Designing a minibinder against a Neobacillus nuclease-related protein

An exposed beta strand offers backbone hydrogen bonds, but water competes for them, and a binder must also suit the charged, aromatic and aliphatic side chains nearby. That is the problem at this site on a nuclease-related domain-containing protein from Neobacillus. All structures and binding changes here are computed predictions, with no measurement to confirm them.

Target sequence: MFLKKRTEPEELLILKHLDNRMELALSDRKRLSNLQRGFEGEVQFDLLAKNIVEERYILNDLRLEVNNSELQIDSFIISKGITYLLDVKNFYGDFYIDGDKFISIKTGEEYKNPLDQLKRSALLLRQIFNYYNLNYLIEPYVIFINPEFTLYQAPMDQPIIHPTQANRFIRELNETPSRLNDSD

Starting binder: MREILATLTVPNGITARIERDDDGKITVIIEMKKDGLEVRITAPVDNDEEEARNVMETLLELLS

Backbone model:
């Protein structure tokens, strides 16, 4: 069940309005394109998430602040004893990872490694859960939603959902037993 | 002008509120303070007080 519907980011709305009224500078046009693509990818994931049939709660677009640290959580799914921390990316084309960088093969353009951001978010959430004695498991994943995305030499021991795995991920999430702590 | 639509305080230093800004955007805010740790969860919703209430209640249930 979607408890919090996804909304367009405020910066995206502002840039779209400015684009309708004026000719944007190159940097702003590039920013607009990136924000639009990101939002479209999140909407595509939400279409898949409509197949979540159990009483799971889906909260999109959460902002989490811990003292001086700030995180954006794209999708947060609450299940019995498990919370899913999802970061949805809509990259197009061929990429590889080099340390903390995510690099387009065609253009050489560098992006922050989404696995690093996700790891930080999961650690902060675990800190909160531990502090309040909450026994939820945290299942963090980066989901690449664009069907024309390829990540060469993707690490097998990282929480990555490739485009061809997205439907299977949702199916397996639905099949995860809510009785993991059942002591019958 | 920001308007507070609802406020709730629960045990363990957790407070929740629903605010509406001048543009009519509604935001759920959950604040938790305990022994020097400060946590804030912000969930914006579009002009939907029922959605905001459901979000607030679910997050409080998770944290209880």
């Amino acid at each position: 069940m979607f408890l919090k519907k996804r909304t367009e980011p405020e910066e995206l709305l502002i840039l779209k309005h400015l684009d309708n009224r004026m000719e944007l500078a190159l940097s702003d046009r590039k920013r607009l394109s990136n924000l639009q693509r990101g939002f479209e990818g999140e909407v595509q994931f939400d279409l898949l998430a409509k197949n979540i049939v159990e009483e799971r709660y889906i909260l999109n677009d959460l902002r989490l602040e811990v003292n001086n640290s700030e995180l954006q959580i794209d999708s947060f799914i609450i299940s019995k004893g498990i919370t899913y921390l999802l970061d949805v990316k809509n990259f197009y084309g061929d990429f590889y990872i080099d340390g903390d960088k995510f690099i387009s093969i065609k253009t050489g353009e560098e992006y922050k490694n989404p696995l690093d951001q996700l790891k930080r978010s999961a650690l902060l959430l675990r800190q909160i859960f531990n502090y309040y004695n909450l026994n939820y498991l945290i299942e963090p994943y980066v989901i690449f939603i664009n069907p024309e995305f390829t990540l060469y030499q993707a690490p097998m021991d990282q929480p990555i959902i490739h485009p061809t795995q997205a439907n299977r991920f949702i199916r397996e999430l639905n099949e995860t037993p809510s009785r993991l702590n059942d002591s019958d | 002008m920001r308007e507070i639509l609802a406020t709730l305080t629960v045990p363990n230093g957790i407070t929740a509120r629903i605010e509406r800004d001048d543009d009519g955007k509604i935001t759920v805010i959950i604040e938790m303070k305990k022994d020097g740790l400060e946590v804030r969860i912000t969930a914006p919703v579009d002009n939907d007080e029922e959605e905001a209430r459901n979000v607030m209640e679910t997050l409080l249930e998770l944290l209880s």

In the starting model, strand 4 of the 64-residue binder pairs with the target, binder E38, R40 and T42 making backbone hydrogen bonds to target N67, E65 and R63. The turn before that strand lies against target Y131, while the binder's helix rests on a largely hydrophobic surface including target L3, Y57 and I78. Each trial makes one edit to the running best, initially this design.

Trial 1 makes L37P in strand 4, and the design ranks about the same. Proline keeps the leucine's contact with target Y131 and adds a backbone hydrogen bond to target Y132, while binder K34 and D35 lose some contact with Y131. The gains and losses may cancel, and leucine stays.

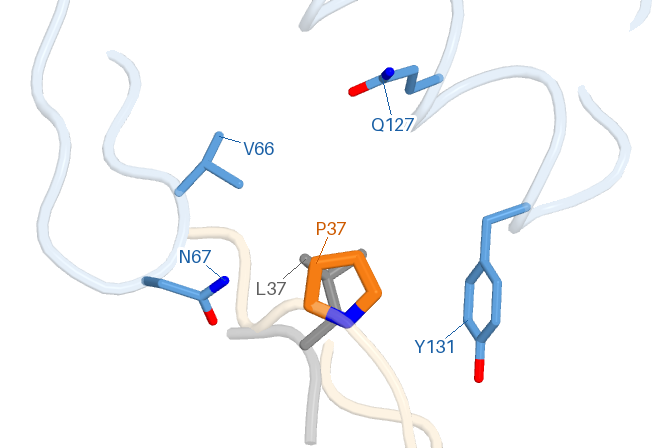
L37P near target V66, N67, Q127 and Y131, with the old side chain gray, the new one orange and target residues blue. These views use one predicted model apiece and draw its polar contacts as dashes; the description keeps to bonds found in a majority of the models.

With I41T in trial 2, the design ranks far worse. Isoleucine in the middle of strand 4 sits against target L64, but the threonine variant cannot be placed reliably on the target. Threonine keeps the branching that suits a strand, so the likely trouble is a smaller, polar side chain where hydrophobic packing is needed.

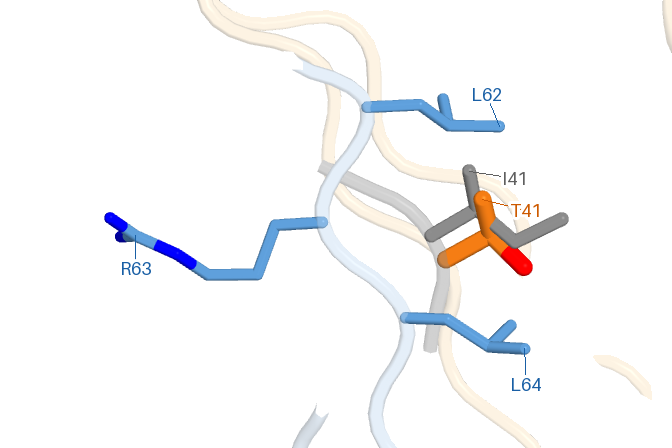
I41T beside target L62, R63 and L64.

Trial 3, L63K near the end of the helix, is predicted to be harmful. The leucine only grazes target L134, and lysine finds no lasting partner. Farther away, binder A43 and P44 lose contact with target K4. A charge here may disturb how the helix sits, though the small direct contact explains little.

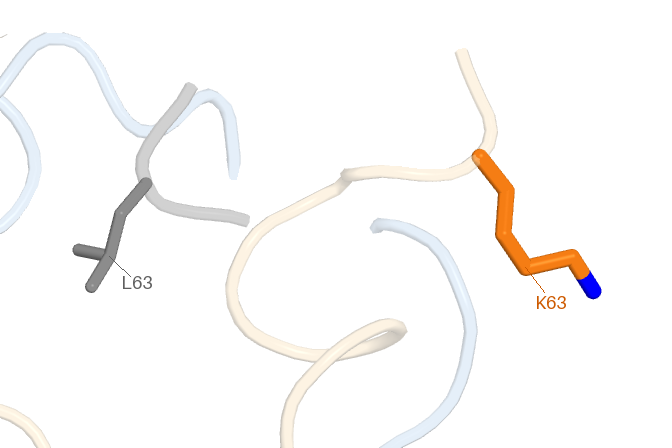
L63K with the old binder laid onto the new pose and no target residue near enough to draw.

In trial 4, T42I in strand 4 greatly improves the modelled interface. The backbone pairing with target R63 survives, and isoleucine now lies against target R63 and E65. Salt bridges appear from binder R40 to target E65 and from binder K25 to target E10, although the helix gives up some packing. Charged side chains have hydrocarbon stems, and a strand-favoring isoleucine probably covers them better than threonine does. This becomes the running best.

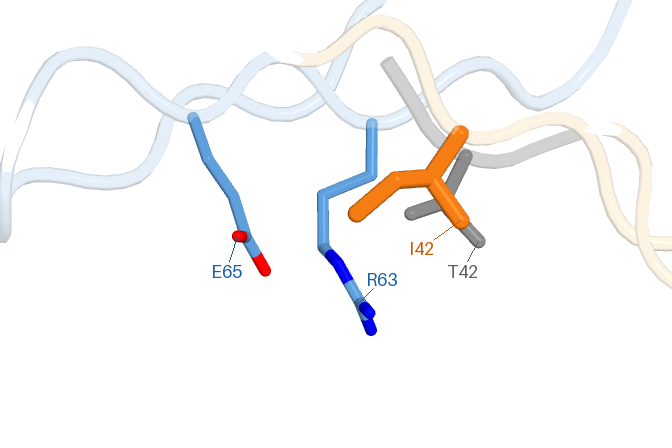
T42I opposite target R63 and E65.

Trial 5 puts L62N in the helix and is predicted to destabilize the complex substantially. The leucine contacts target Y57 and I78, whereas asparagine touches and hydrogen bonds to target Y136 alone. The salt bridge to target E10 also goes. A polar amide appears to be a poor exchange for leucine on this hydrophobic patch.

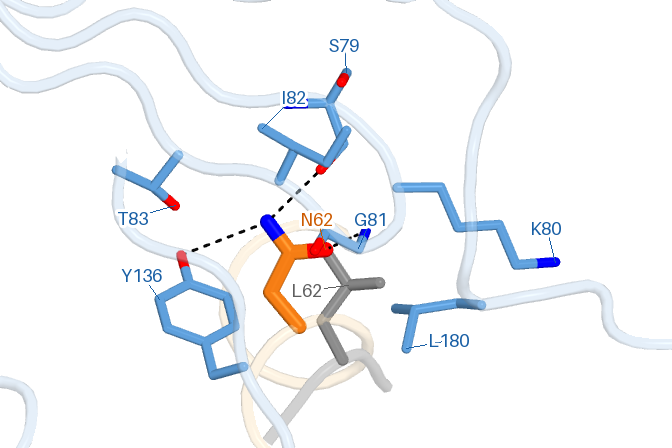
L62N near target T83, Y136 and neighboring residues, with the old binder laid onto the new pose.

L37F, in trial 6, leaves the ranking essentially unchanged. Where leucine touches target Y131, the larger ring also reaches target V66, Q127 and I128, but the salt bridge to target E10 is lost. The wider contact brings no net predicted benefit, so the edit is set aside.

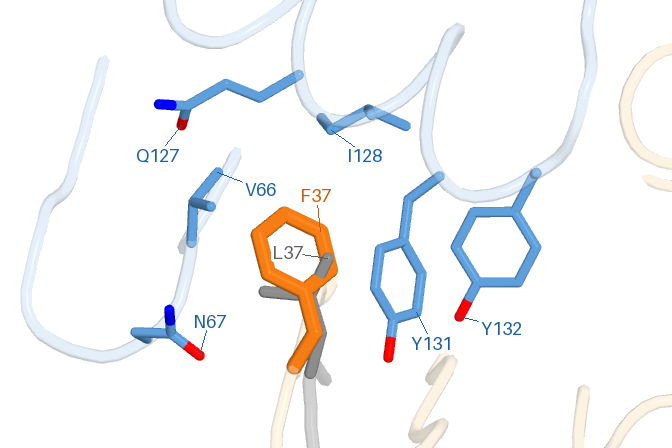
L37F among target V66, Q127, I128 and Y131.

Trial 7 reverses a charge in strand 3 with K34D, which is predicted to be harmless. Lysine lies against target Y131 and Y132, with backbone hydrogen bonds to both, while aspartate touches and hydrogen bonds to Y131 only. The sign of the charge seems unimportant beside these neutral rings. The running best keeps lysine.

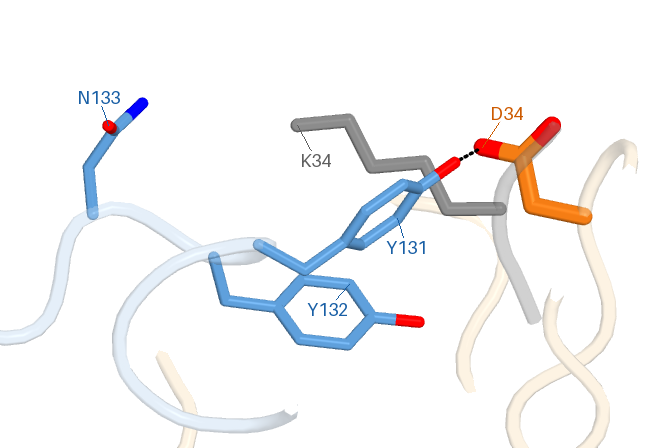
K34D beside target Y131, Y132 and N133.

After A43M in trial 8, the modelled interface deteriorates sharply. This strand 4 alanine sits against target K4, whereas methionine reaches target L59 and L62. Binder V55 loses its contact with K4 too. The new partners are chemically suitable, so the likely fault is bulk, with the longer side chain disrupting a close fit.

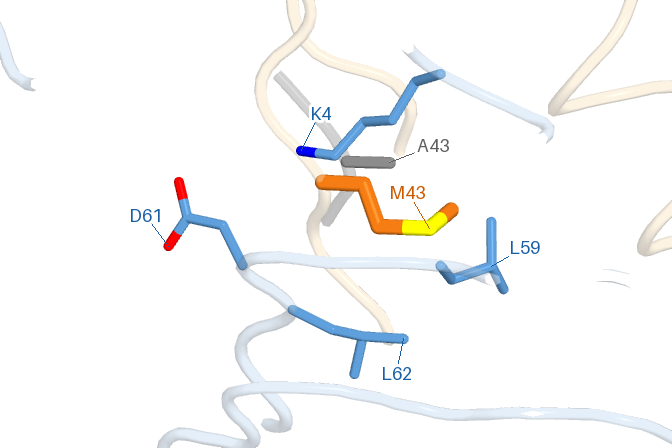
A43M with target K4, L59, D61 and L62.

Trial 9 places D46F in the loop after strand 4, and it ranks worse. Aspartate only brushes target T7. Phenylalanine leans on target K4, and binder V45 loses its own contact with that lysine. The ring may displace a better arrangement, or the loop may prefer aspartate, which often supports turns.

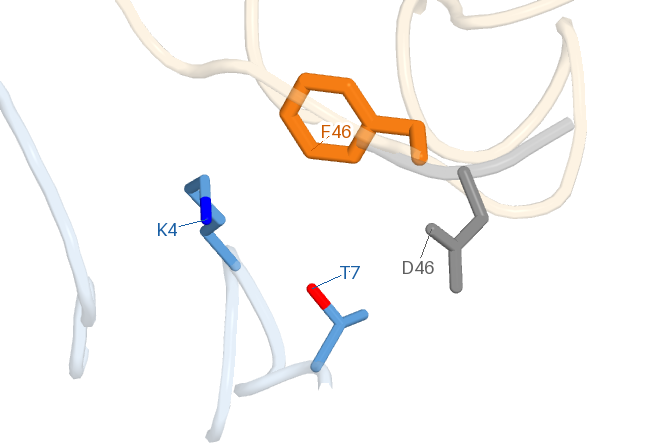
D46F near target K4 and T7.

The helix edit V55A, in trial 10, is predicted to be very harmful. Valine touches target L3 and K4, but alanine reaches only L3. Binder A43 and P44 also lose their hold on K4, and new contacts elsewhere do not compensate. Valine probably fills space that helps seat the target's N-terminal segment.

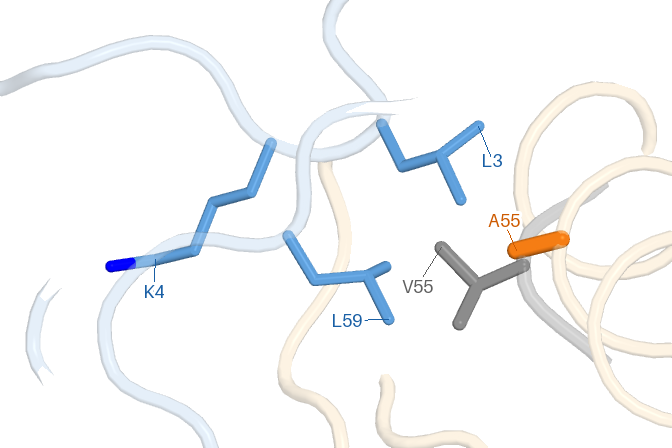
V55A facing target L3, K4 and L59.

Trial 11 makes E51M early in the helix and ranks far worse. Glutamate hydrogen bonds to the backbone of target K5, while methionine rests on target F2 instead. Links to target E10 and Y132 are lost as well. The carboxylate plausibly pins this target loop in a way that nonpolar contact cannot.

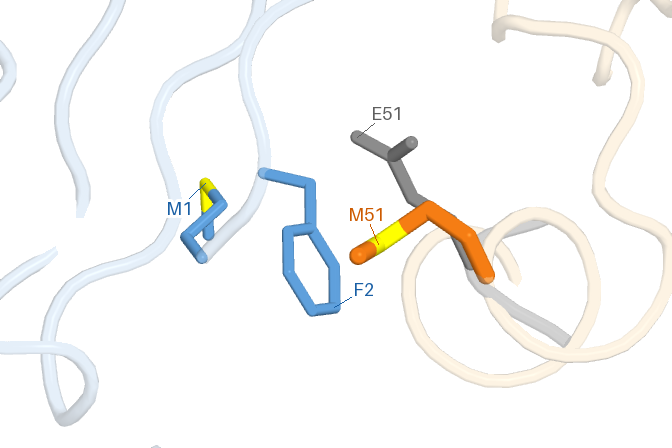
E51M near target M1 and F2, with the old binder laid onto the new pose.

In trial 12, R40P in strand 4 is predicted to destabilize the complex. Arginine provides both backbone pairing and a salt bridge with target E65. Proline only skims target E65 and V66, and the binder shifts. Having neither a backbone NH nor a charge, proline likely fails at both jobs.

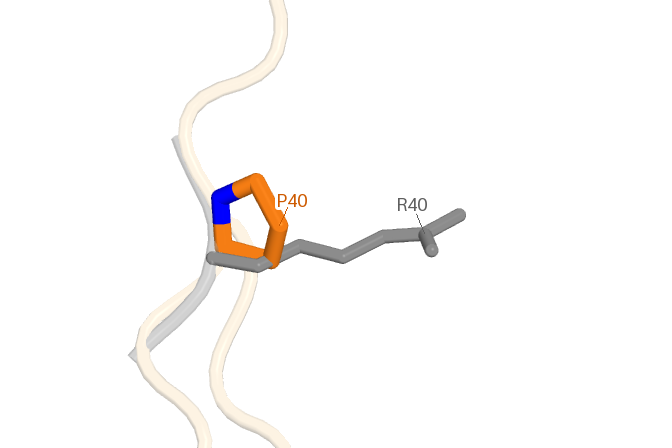
R40P with the old binder laid onto the new pose and no target residue within drawing distance.

Trial 13 makes V39A in strand 4, and the design ranks better. Valine contacts target I128, while alanine contacts both I128 and target V66. Target Y132 trades backbone hydrogen bonds with binder M32 and K33 for contacts with binder N12 and I14. A smaller side chain may let the surfaces settle closer together. V39A joins T42I in the running best.

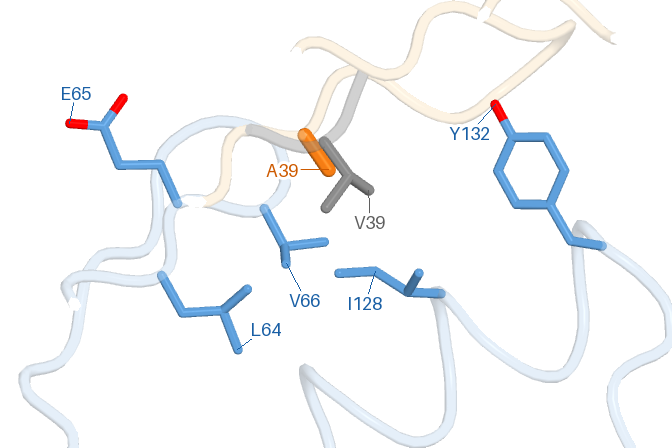
V39A among target L64, V66, I128 and Y132.

Trial 14 tries L37F on this new background, and it ranks about level. Leucine now touches target Y131 and Y132, while phenylalanine touches target V66, Q127, I128 and Y131. Together with the proline result, this suggests that the position accepts varied nonpolar shapes. Leucine is retained.

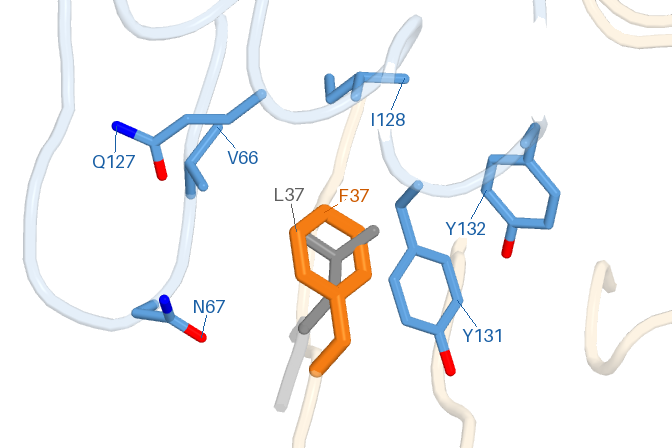
L37F beside target V66, Q127, I128, Y131 and Y132.

With I14F in strand 2, trial 15 sees the modelled interface deteriorate. Phenylalanine keeps the isoleucine's contact with target Y132 and adds target L134. However, binder N12 loses its packing and backbone hydrogen bond with Y132, and binder R40 no longer packs against target E65. The ring may crowd the fit around the tyrosine.

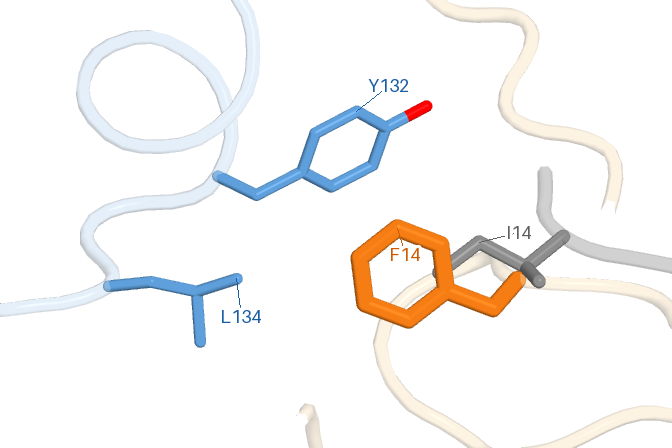
I14F next to target Y132 and L134.

Trial 16 returns to K34D, with no appreciable change in rank. Here lysine hydrogen bonds to the backbone of target Y131 and rests on target Y132. Aspartate again touches and bonds to Y131 alone, and binder N12 loses its hydrogen bond to Y132. Either arrangement appears adequate, and lysine stays.

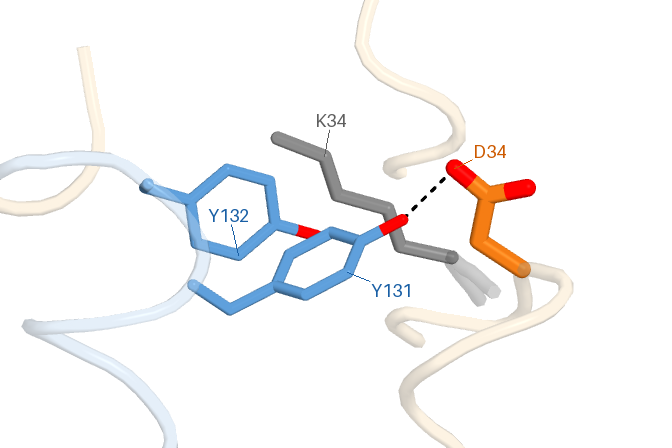
K34D next to target Y131 and Y132.

E38R, the strand 4 charge reversal in trial 17, is predicted to be harmless. Both residues make the same backbone hydrogen bonds with target N67, which probably explains why the side chain matters so little. The running best is unchanged.

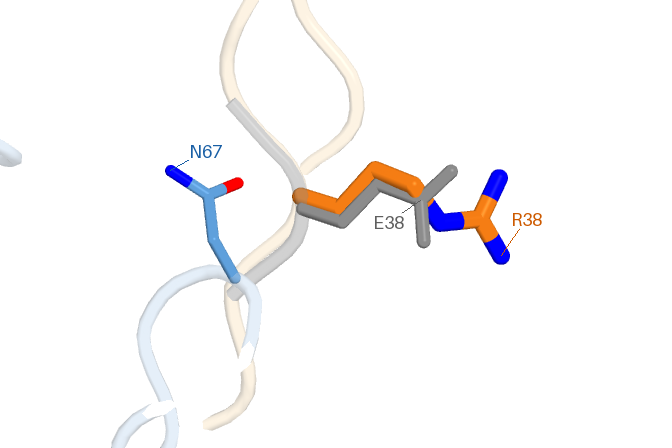
E38R opposite target N67.

Trial 18 introduces L63P in the helix and ranks far worse. Leucine lightly touches target I128 and L134, and proline just grazes L134. Binder L62 loses target F76, and binder N54 loses target L3. Proline may distort the end of the helix. Since lysine also ranks worse here, leucine may support the local packing more than its slight target contact suggests.

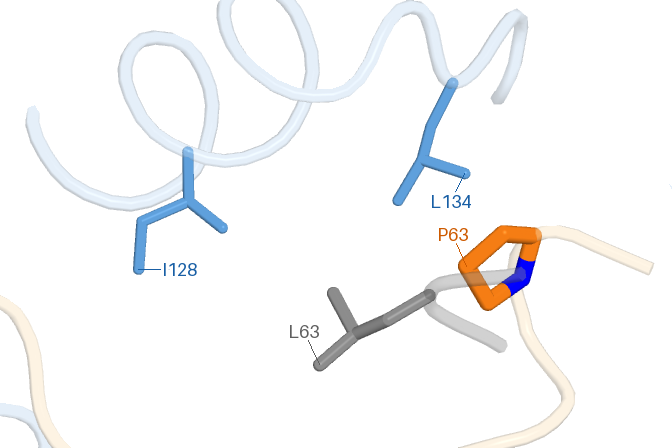
L63P near target I128 and L134.

The best design overall carries T42I and V39A. It ranks far better than the start, and its interface is predicted with confidence.

Final binder: MREILATLTVPNGITARIERDDDGKITVIIEMKKDGLEARIIAPVDNDEEEARNVMETLLELLS

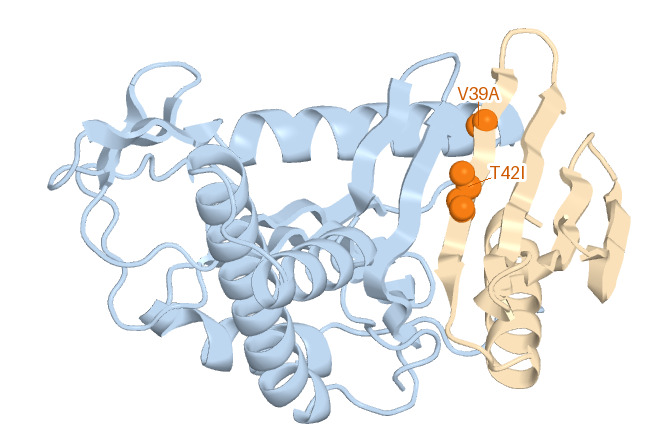
The final complex, with the target pale blue, the binder pale orange and the side chains changed by V39A and T42I as orange spheres.

The predictions favor a binder whose positions 38, 40 and 42 pair through the backbone with target N67, E65 and R63. Along that binder strand, they favor isoleucine at 42 to cover the stems of target R63 and E65, isoleucine at 41, and small alanines at 39 and 43, with R40 supplying a salt bridge. In the binder's helix, they favor E51 for its hydrogen bond to the backbone of target K5, V55 against target L3 and K4, and L62 on the hydrophobic patch around target I78, with leucine kept at 63.

Binder positions 34 and 38 tolerate charge reversal in the models, and 37 accepts several nonpolar shapes. The changes to avoid in the binder are polar side chains at 41, 62 or 63, proline at 40 or 63, extra bulk at 14, 43 or 46, a smaller residue at 55, and a nonpolar replacement at 51. Several bulkier edits reach new target residues without ranking better, so the predictions favor matching each side chain to the space available over simply adding contact.